# Side-chain changes in a minibinder against a ubiquitin-like domain

An exposed strand edge offers backbone hydrogen bonds, but a binder must also suit the side chains around it. On this ubiquitin-like domain-containing protein from Oryzinae, those included hydrophobic groups that favor burial and basic groups that need water or a polar partner. All structures and binding effects described here came from prediction, not from experiment.

Target: MSSTPAAADTAETDQADLKPVKAEPGTGPGLITITVTSQTFADVYFAIKPRVKLRRVMDLYCGKHSLDPKTVKFIDDDGRFVRSEQTPEEVGLQDGSTISLAIDQQGGACICEN

Starting binder: NFFLKEKYTIKSKKSGKEYTLEVYKNYIRIYVDDRLIAEYKAKKVTGYIIDENGDVLAFKLDGIEHFFIFD

Initially, binder E65, F67 and I69 paired with the backbone of target Y45 and A47, while their side chains reached the target helix bearing R56, L60 and K64. Each step applied script-chosen changes to the parent sequence, meaning the best design so far, and was compared with it.

## The paired strand and its surroundings

K41L, E65K and H66R were strongly disfavored by the calculation, which found no reliable binding arrangement. Binder E65 had formed a salt bridge with target K64, and H66 had rested against target Y45. Charge repulsion was a plausible cause, although no change was tested alone.

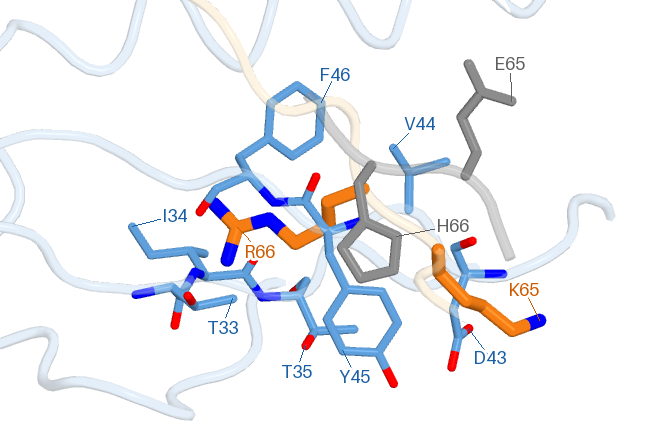
E65K and H66R overlaid on the parent pose near target V44 and Y45, with old side chains gray, new ones orange and target residues blue. Dashes in these pictures mark polar contacts in a single prediction; the discussion ignores those that don't recur across predictions.

With Y40Q and F67Y, predicted affinity was far lower, and the binder could not be placed with confidence. Binder Y40 had lain against target P25 and G26, and F67 among target V44, F46 and L60. Losing the first ring or burying a hydroxyl on the second may have been costly.

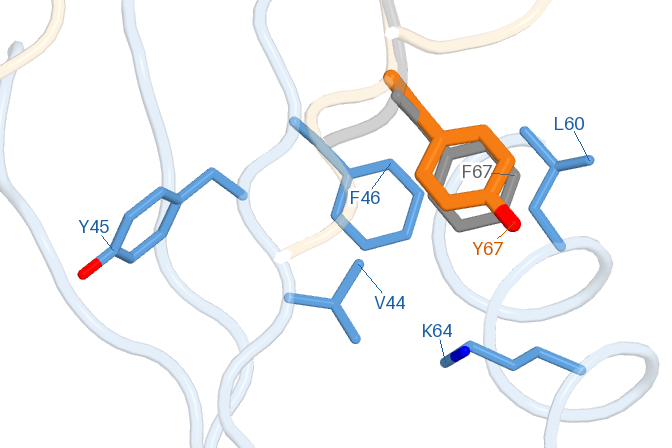
F67Y beside target V44, F46 and L60.

L36M and E65Q were superior by the score and entered the parent sequence. Binder Q65 preserved the strand pairing and contact with target V44, exchanging the salt bridge to target K64 for a hydrogen bond. M36 had no stable partner. The pose shifted, and binder D71 lost its backbone hydrogen bond to target R56.

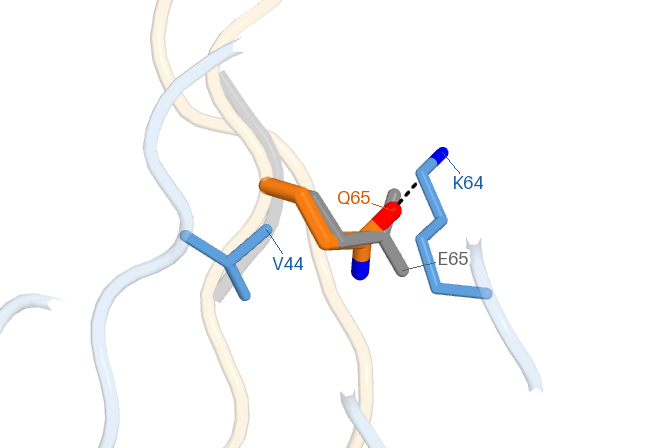
E65Q near target V44 and K64, with the old binder overlaid on the new pose.

Computed binding went down sharply with A38Y and Q65V. Valine kept the strand pairing but lost both the contact with target V44 and the hydrogen bond to target K64. Binder I37 also lost its backbone bond to target G28, perhaps because tyrosine needed more room beside that loop than alanine.

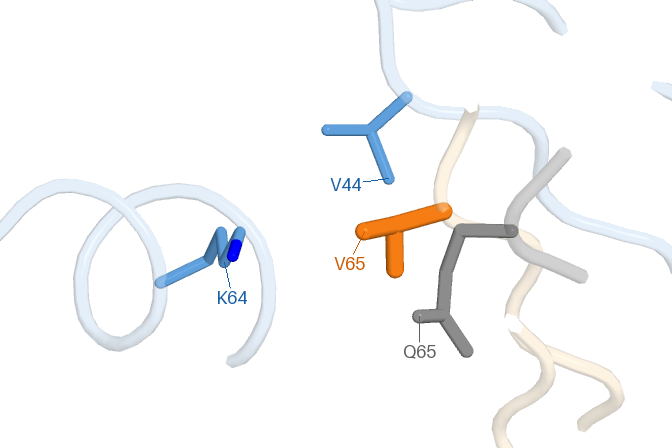
Q65V beside target V44 and K64.

The combination of E39S, K44N and D62F greatly underperformed in silico. Binder E39 had shared a backbone hydrogen bond with target G26, whereas S39 met target V21 in a shifted pose. F62 only grazed target L18 and N44 had no lasting contact, apparently little compensation.

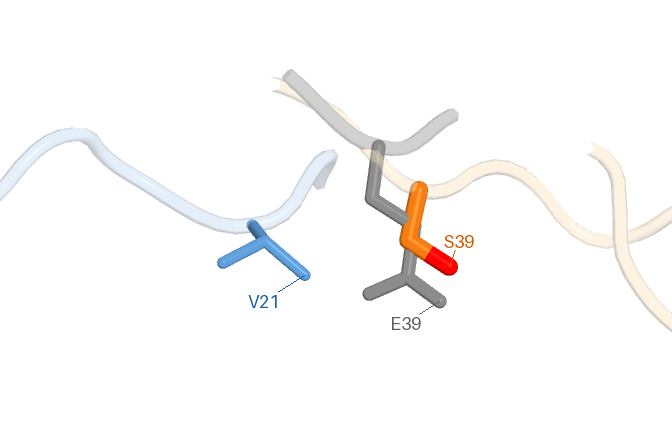
E39S near target V21, with the old binder overlaid on the new pose.

F67V and D71S were far inferior by the score. The binder adopted another pose, without the pairing and hydrophobic contacts of F67 or the salt bridge from D71 to target K49. Valine was probably too small to span target V44, F46 and L60.

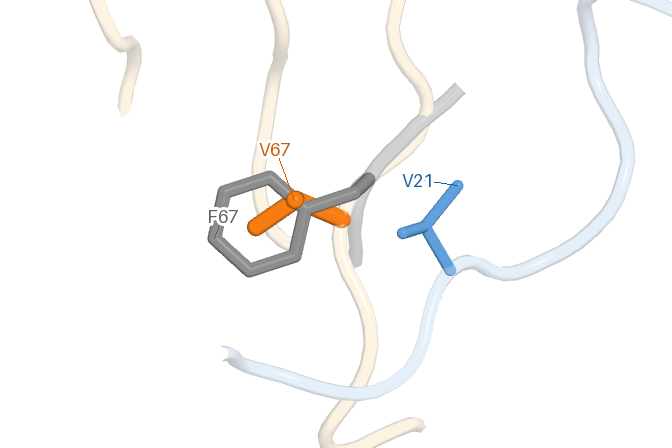
F67V near target V21, with the old binder overlaid on the new pose.

E39N, K41F and I69W gave much lower predicted affinity and no dependable pose. Binder I69 had fitted among target I48, R56 and L60, where a bulky indole may have disrupted the adjoining strand pairing.

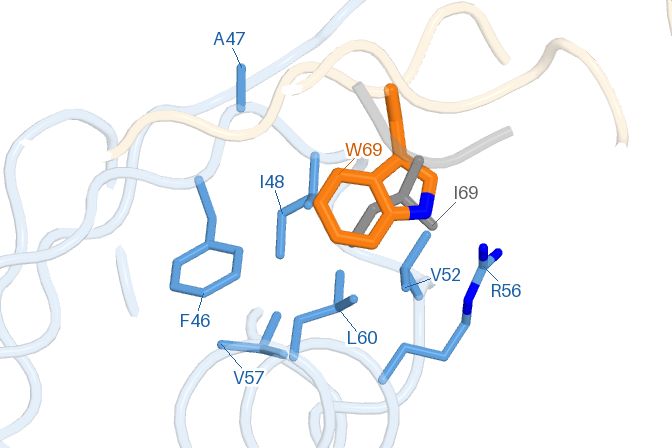
I69W beside target I48, R56 and L60.

I64T and Q65E were disfavored by the calculation. The smaller threonine retained contact with target Y45 but not target K19, while glutamate restored the salt bridge to target K64. Regaining a charge pair thus did not ensure improvement, possibly because charged groups are costly to remove from water.

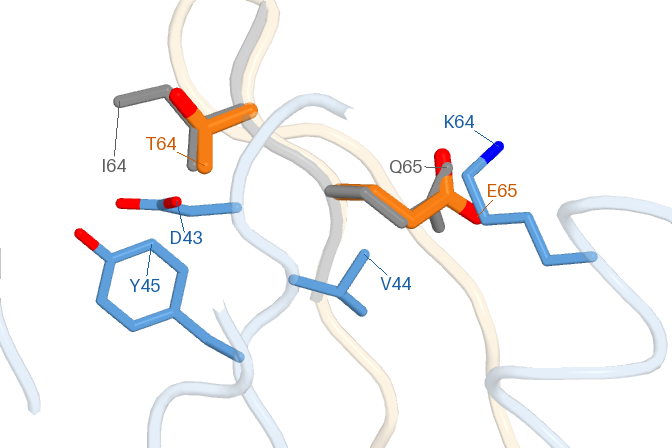
I64T and Q65E near target V44, Y45 and K64, with the old binder overlaid on the new pose.

For K43S and H66L, computed binding fell steeply. The binder docked differently, with L66 against target P25 and S43 brushing target K64. The flat histidine ring may have suited its former partner, target Y45, better than leucine did.

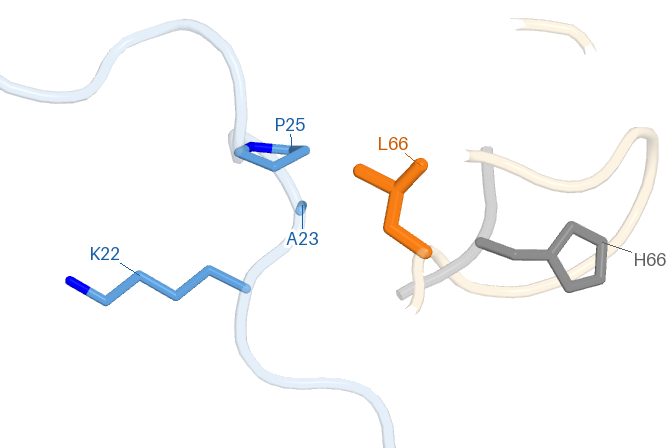
H66L near target P25, with the old binder overlaid on the new pose.

A38T and K43S underperformed by a wide margin in silico. Binder position 38 left target G26, T27 and G28 for a faint contact with target L18 in a different pose. A preference for a small residue there was plausible, but K43S had now accompanied two rearrangements and could also have contributed.

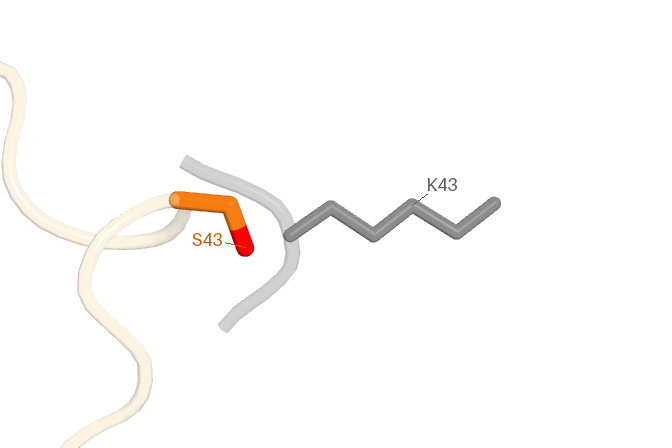
K43S, with the old binder overlaid on the new pose and no target residue close enough to draw.

## The helix-facing surface and the rim

G54R and F70L raised predicted affinity and were carried forward. Unlike glycine, binder R54 made a backbone hydrogen bond to target R56, while position 70 traded a marginal contact with target R56 for one with target K49. The new bond may have helped despite the like charges.

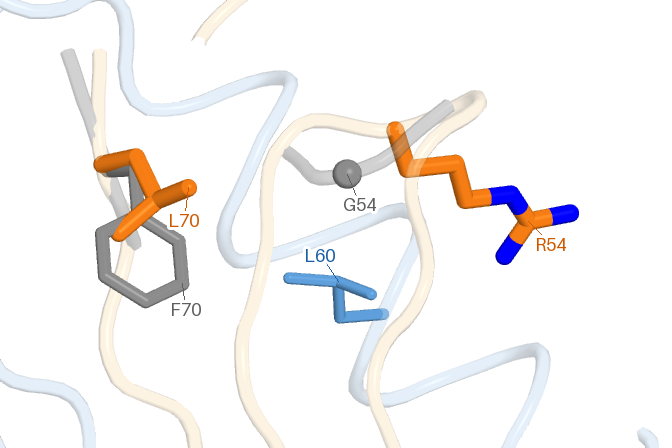
G54R and F70L with target L60, the old binder overlaid on the new pose.

R35N, Q65N and I69D were heavily disfavored by the calculation, leaving the pose uncertain. Aspartate put a charge where isoleucine had met target I48 and L60, and asparagine shortened the amide that had reached target K64. Either could have destabilized the paired strand.

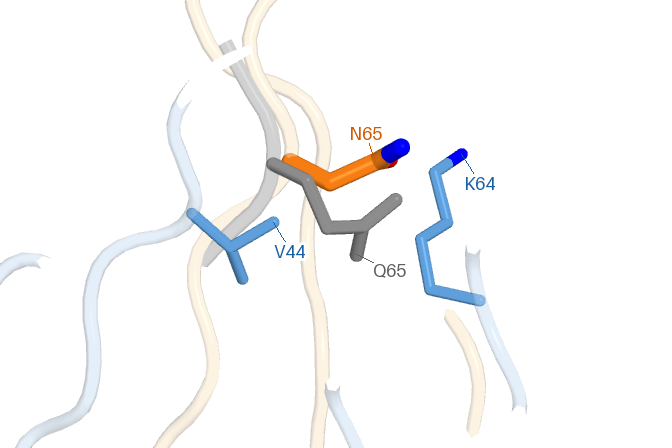
Q65N overlaid on the parent pose near target V44 and K64.

K17L, V56L and F68Y left computed binding about level and were not retained. Binder L17 removed a positive charge near target K49. Although the pose shifted, L56 still met target L60 and Y68 still met target L31 and A47, suggesting tolerance at both positions.

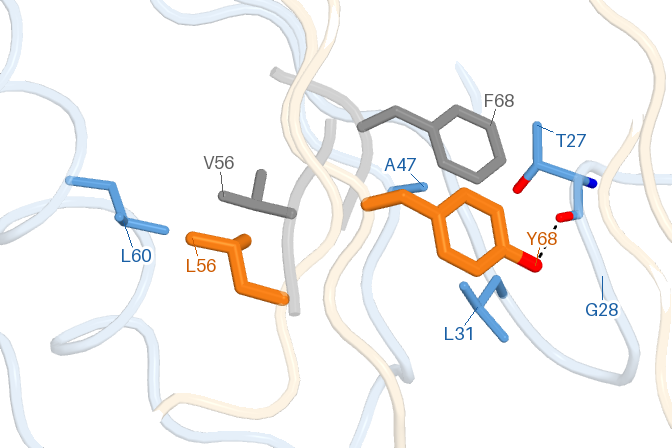
F68Y and V56L beside target L31, A47 and L60.

K41V and I49H outperformed the parent sequence in silico and became part of it. Neither position touched the target consistently before or after, so the contacts did not explain the gain.

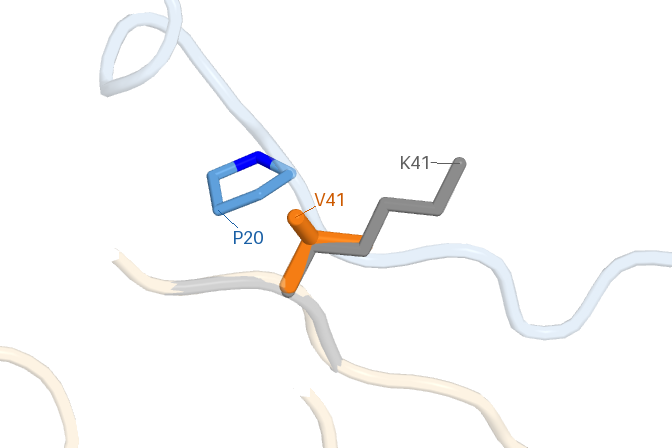
K41V near target P20, with the old binder overlaid on the new pose.

Computed binding went up with V32E, D34G and V56A, and all were kept. Binder E32 gained a salt bridge to target K49, G34 stayed out of contact, and A56 largely withdrew from target L60. In the shifted pose, binder D55 formed a salt bridge with target R56 as R54 lost its bond there, and I69 exchanged target L60 for target F46. Better charge pairing may have outweighed the lost contacts.

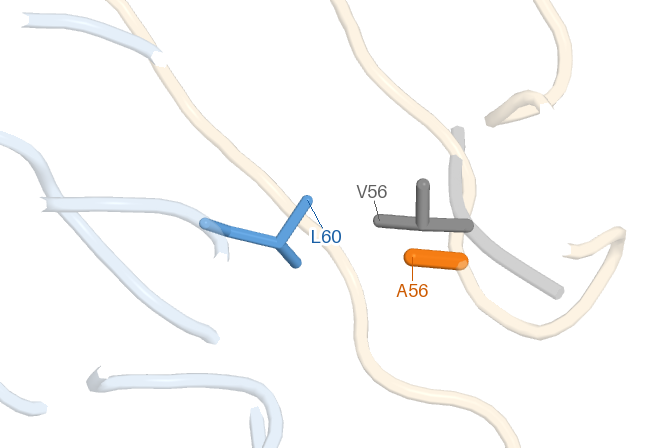
V56A beside target L60.

D51W and I69F were markedly inferior by the score. Binder W51 reached target L60 and K64, and F69 added contacts with target R56, V57 and L60. However, the salt bridges from binder D51 and D55 to target R56 disappeared, as did that from E32 to target K49. The added hydrophobic contact apparently could not replace them.

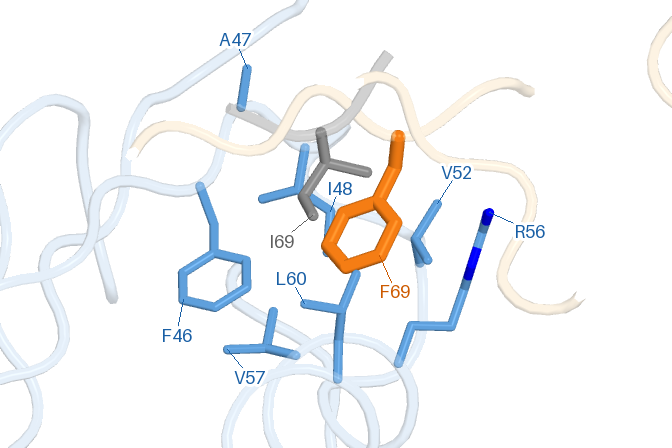
I69F among target F46, I48, R56, V57 and L60.

With I64L and F68H, predicted affinity was essentially unchanged, and the parent sequence stood. Leucine maintained contact with target Y45, and histidine with target L31 and A47. The pose shifted so that binder R54 engaged the target helix in place of D55, possibly an even trade.

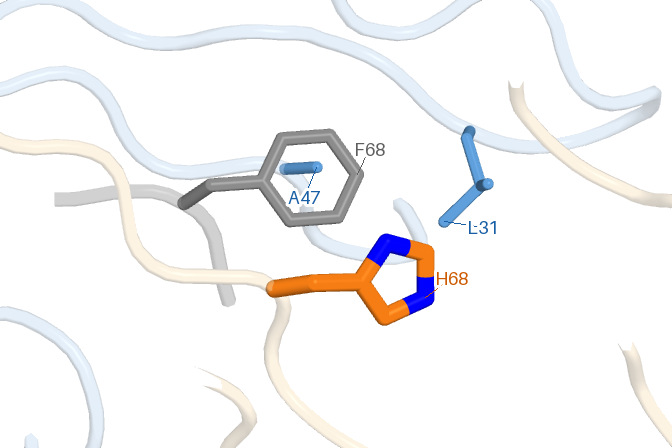
F68H beside target L31 and A47.

Y31F and F68H performed comparably to the parent sequence in silico and were not adopted. Binder position 31 made no lasting contact with either ring. H68 again met target L31 and A47, and the exchange of binder D55 for R54 at the helix recurred.

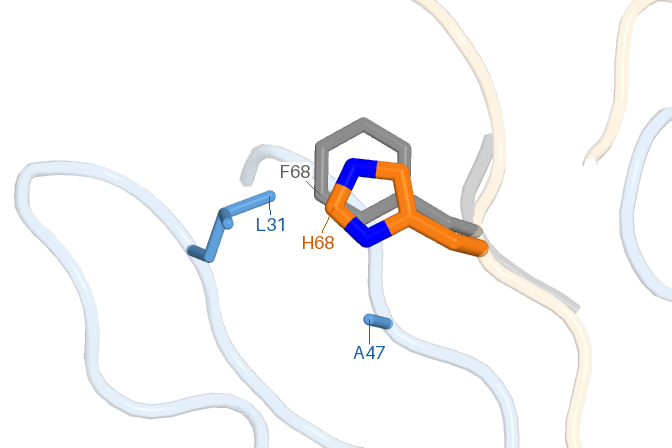
F68H with target L31 and A47.

## The complete interface

The best design carried V32E, D34G, L36M, K41V, I49H, G54R, V56A, E65Q and F70L. Its modelled interface was confident, and its predicted affinity was far higher than at the start.

Final binder: NFFLKEKYTIKSKKSGKEYTLEVYKNYIRIYEDGRMIAEYVAKKVTGYHIDENRDALAFKLDGIQHFFILD

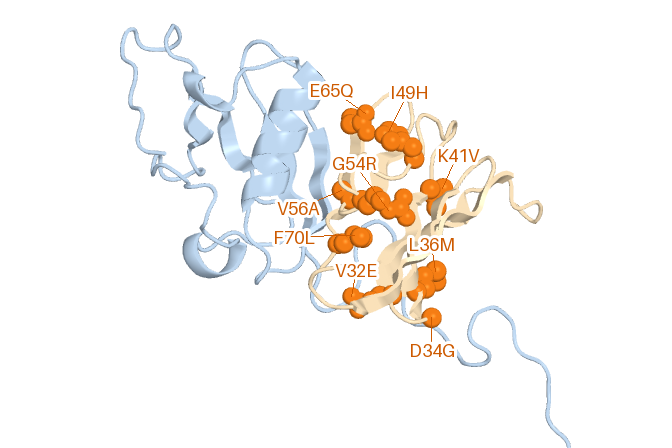
The final complex, with the target pale blue, the binder pale orange and side chains differing from the start as orange spheres.

The predictions favored a binder strand paired with target Y45 and A47, carrying phenylalanine at 67 against target V44, F46 and L60, isoleucine at 69 against target F46 and I48, and glutamine at 65 reaching target K64. On the strand's other face, they supported histidine at 66, isoleucine or leucine at 64, and any of the tested aromatic rings at 68. Around this core, they favored acidic binder residues, at 32 and 71 for target K49 and at 51 and 55 for target R56.

Designs were disfavored when they carried a smaller or more polar residue at binder position 67, an aromatic or acidic one at 69, a positive or shortened one at 65, or a larger one at 38. Because changes always came in groups, these preferences remained inferences. Together they pointed to a closely fitted hydrophobic strand bordered by carboxylates.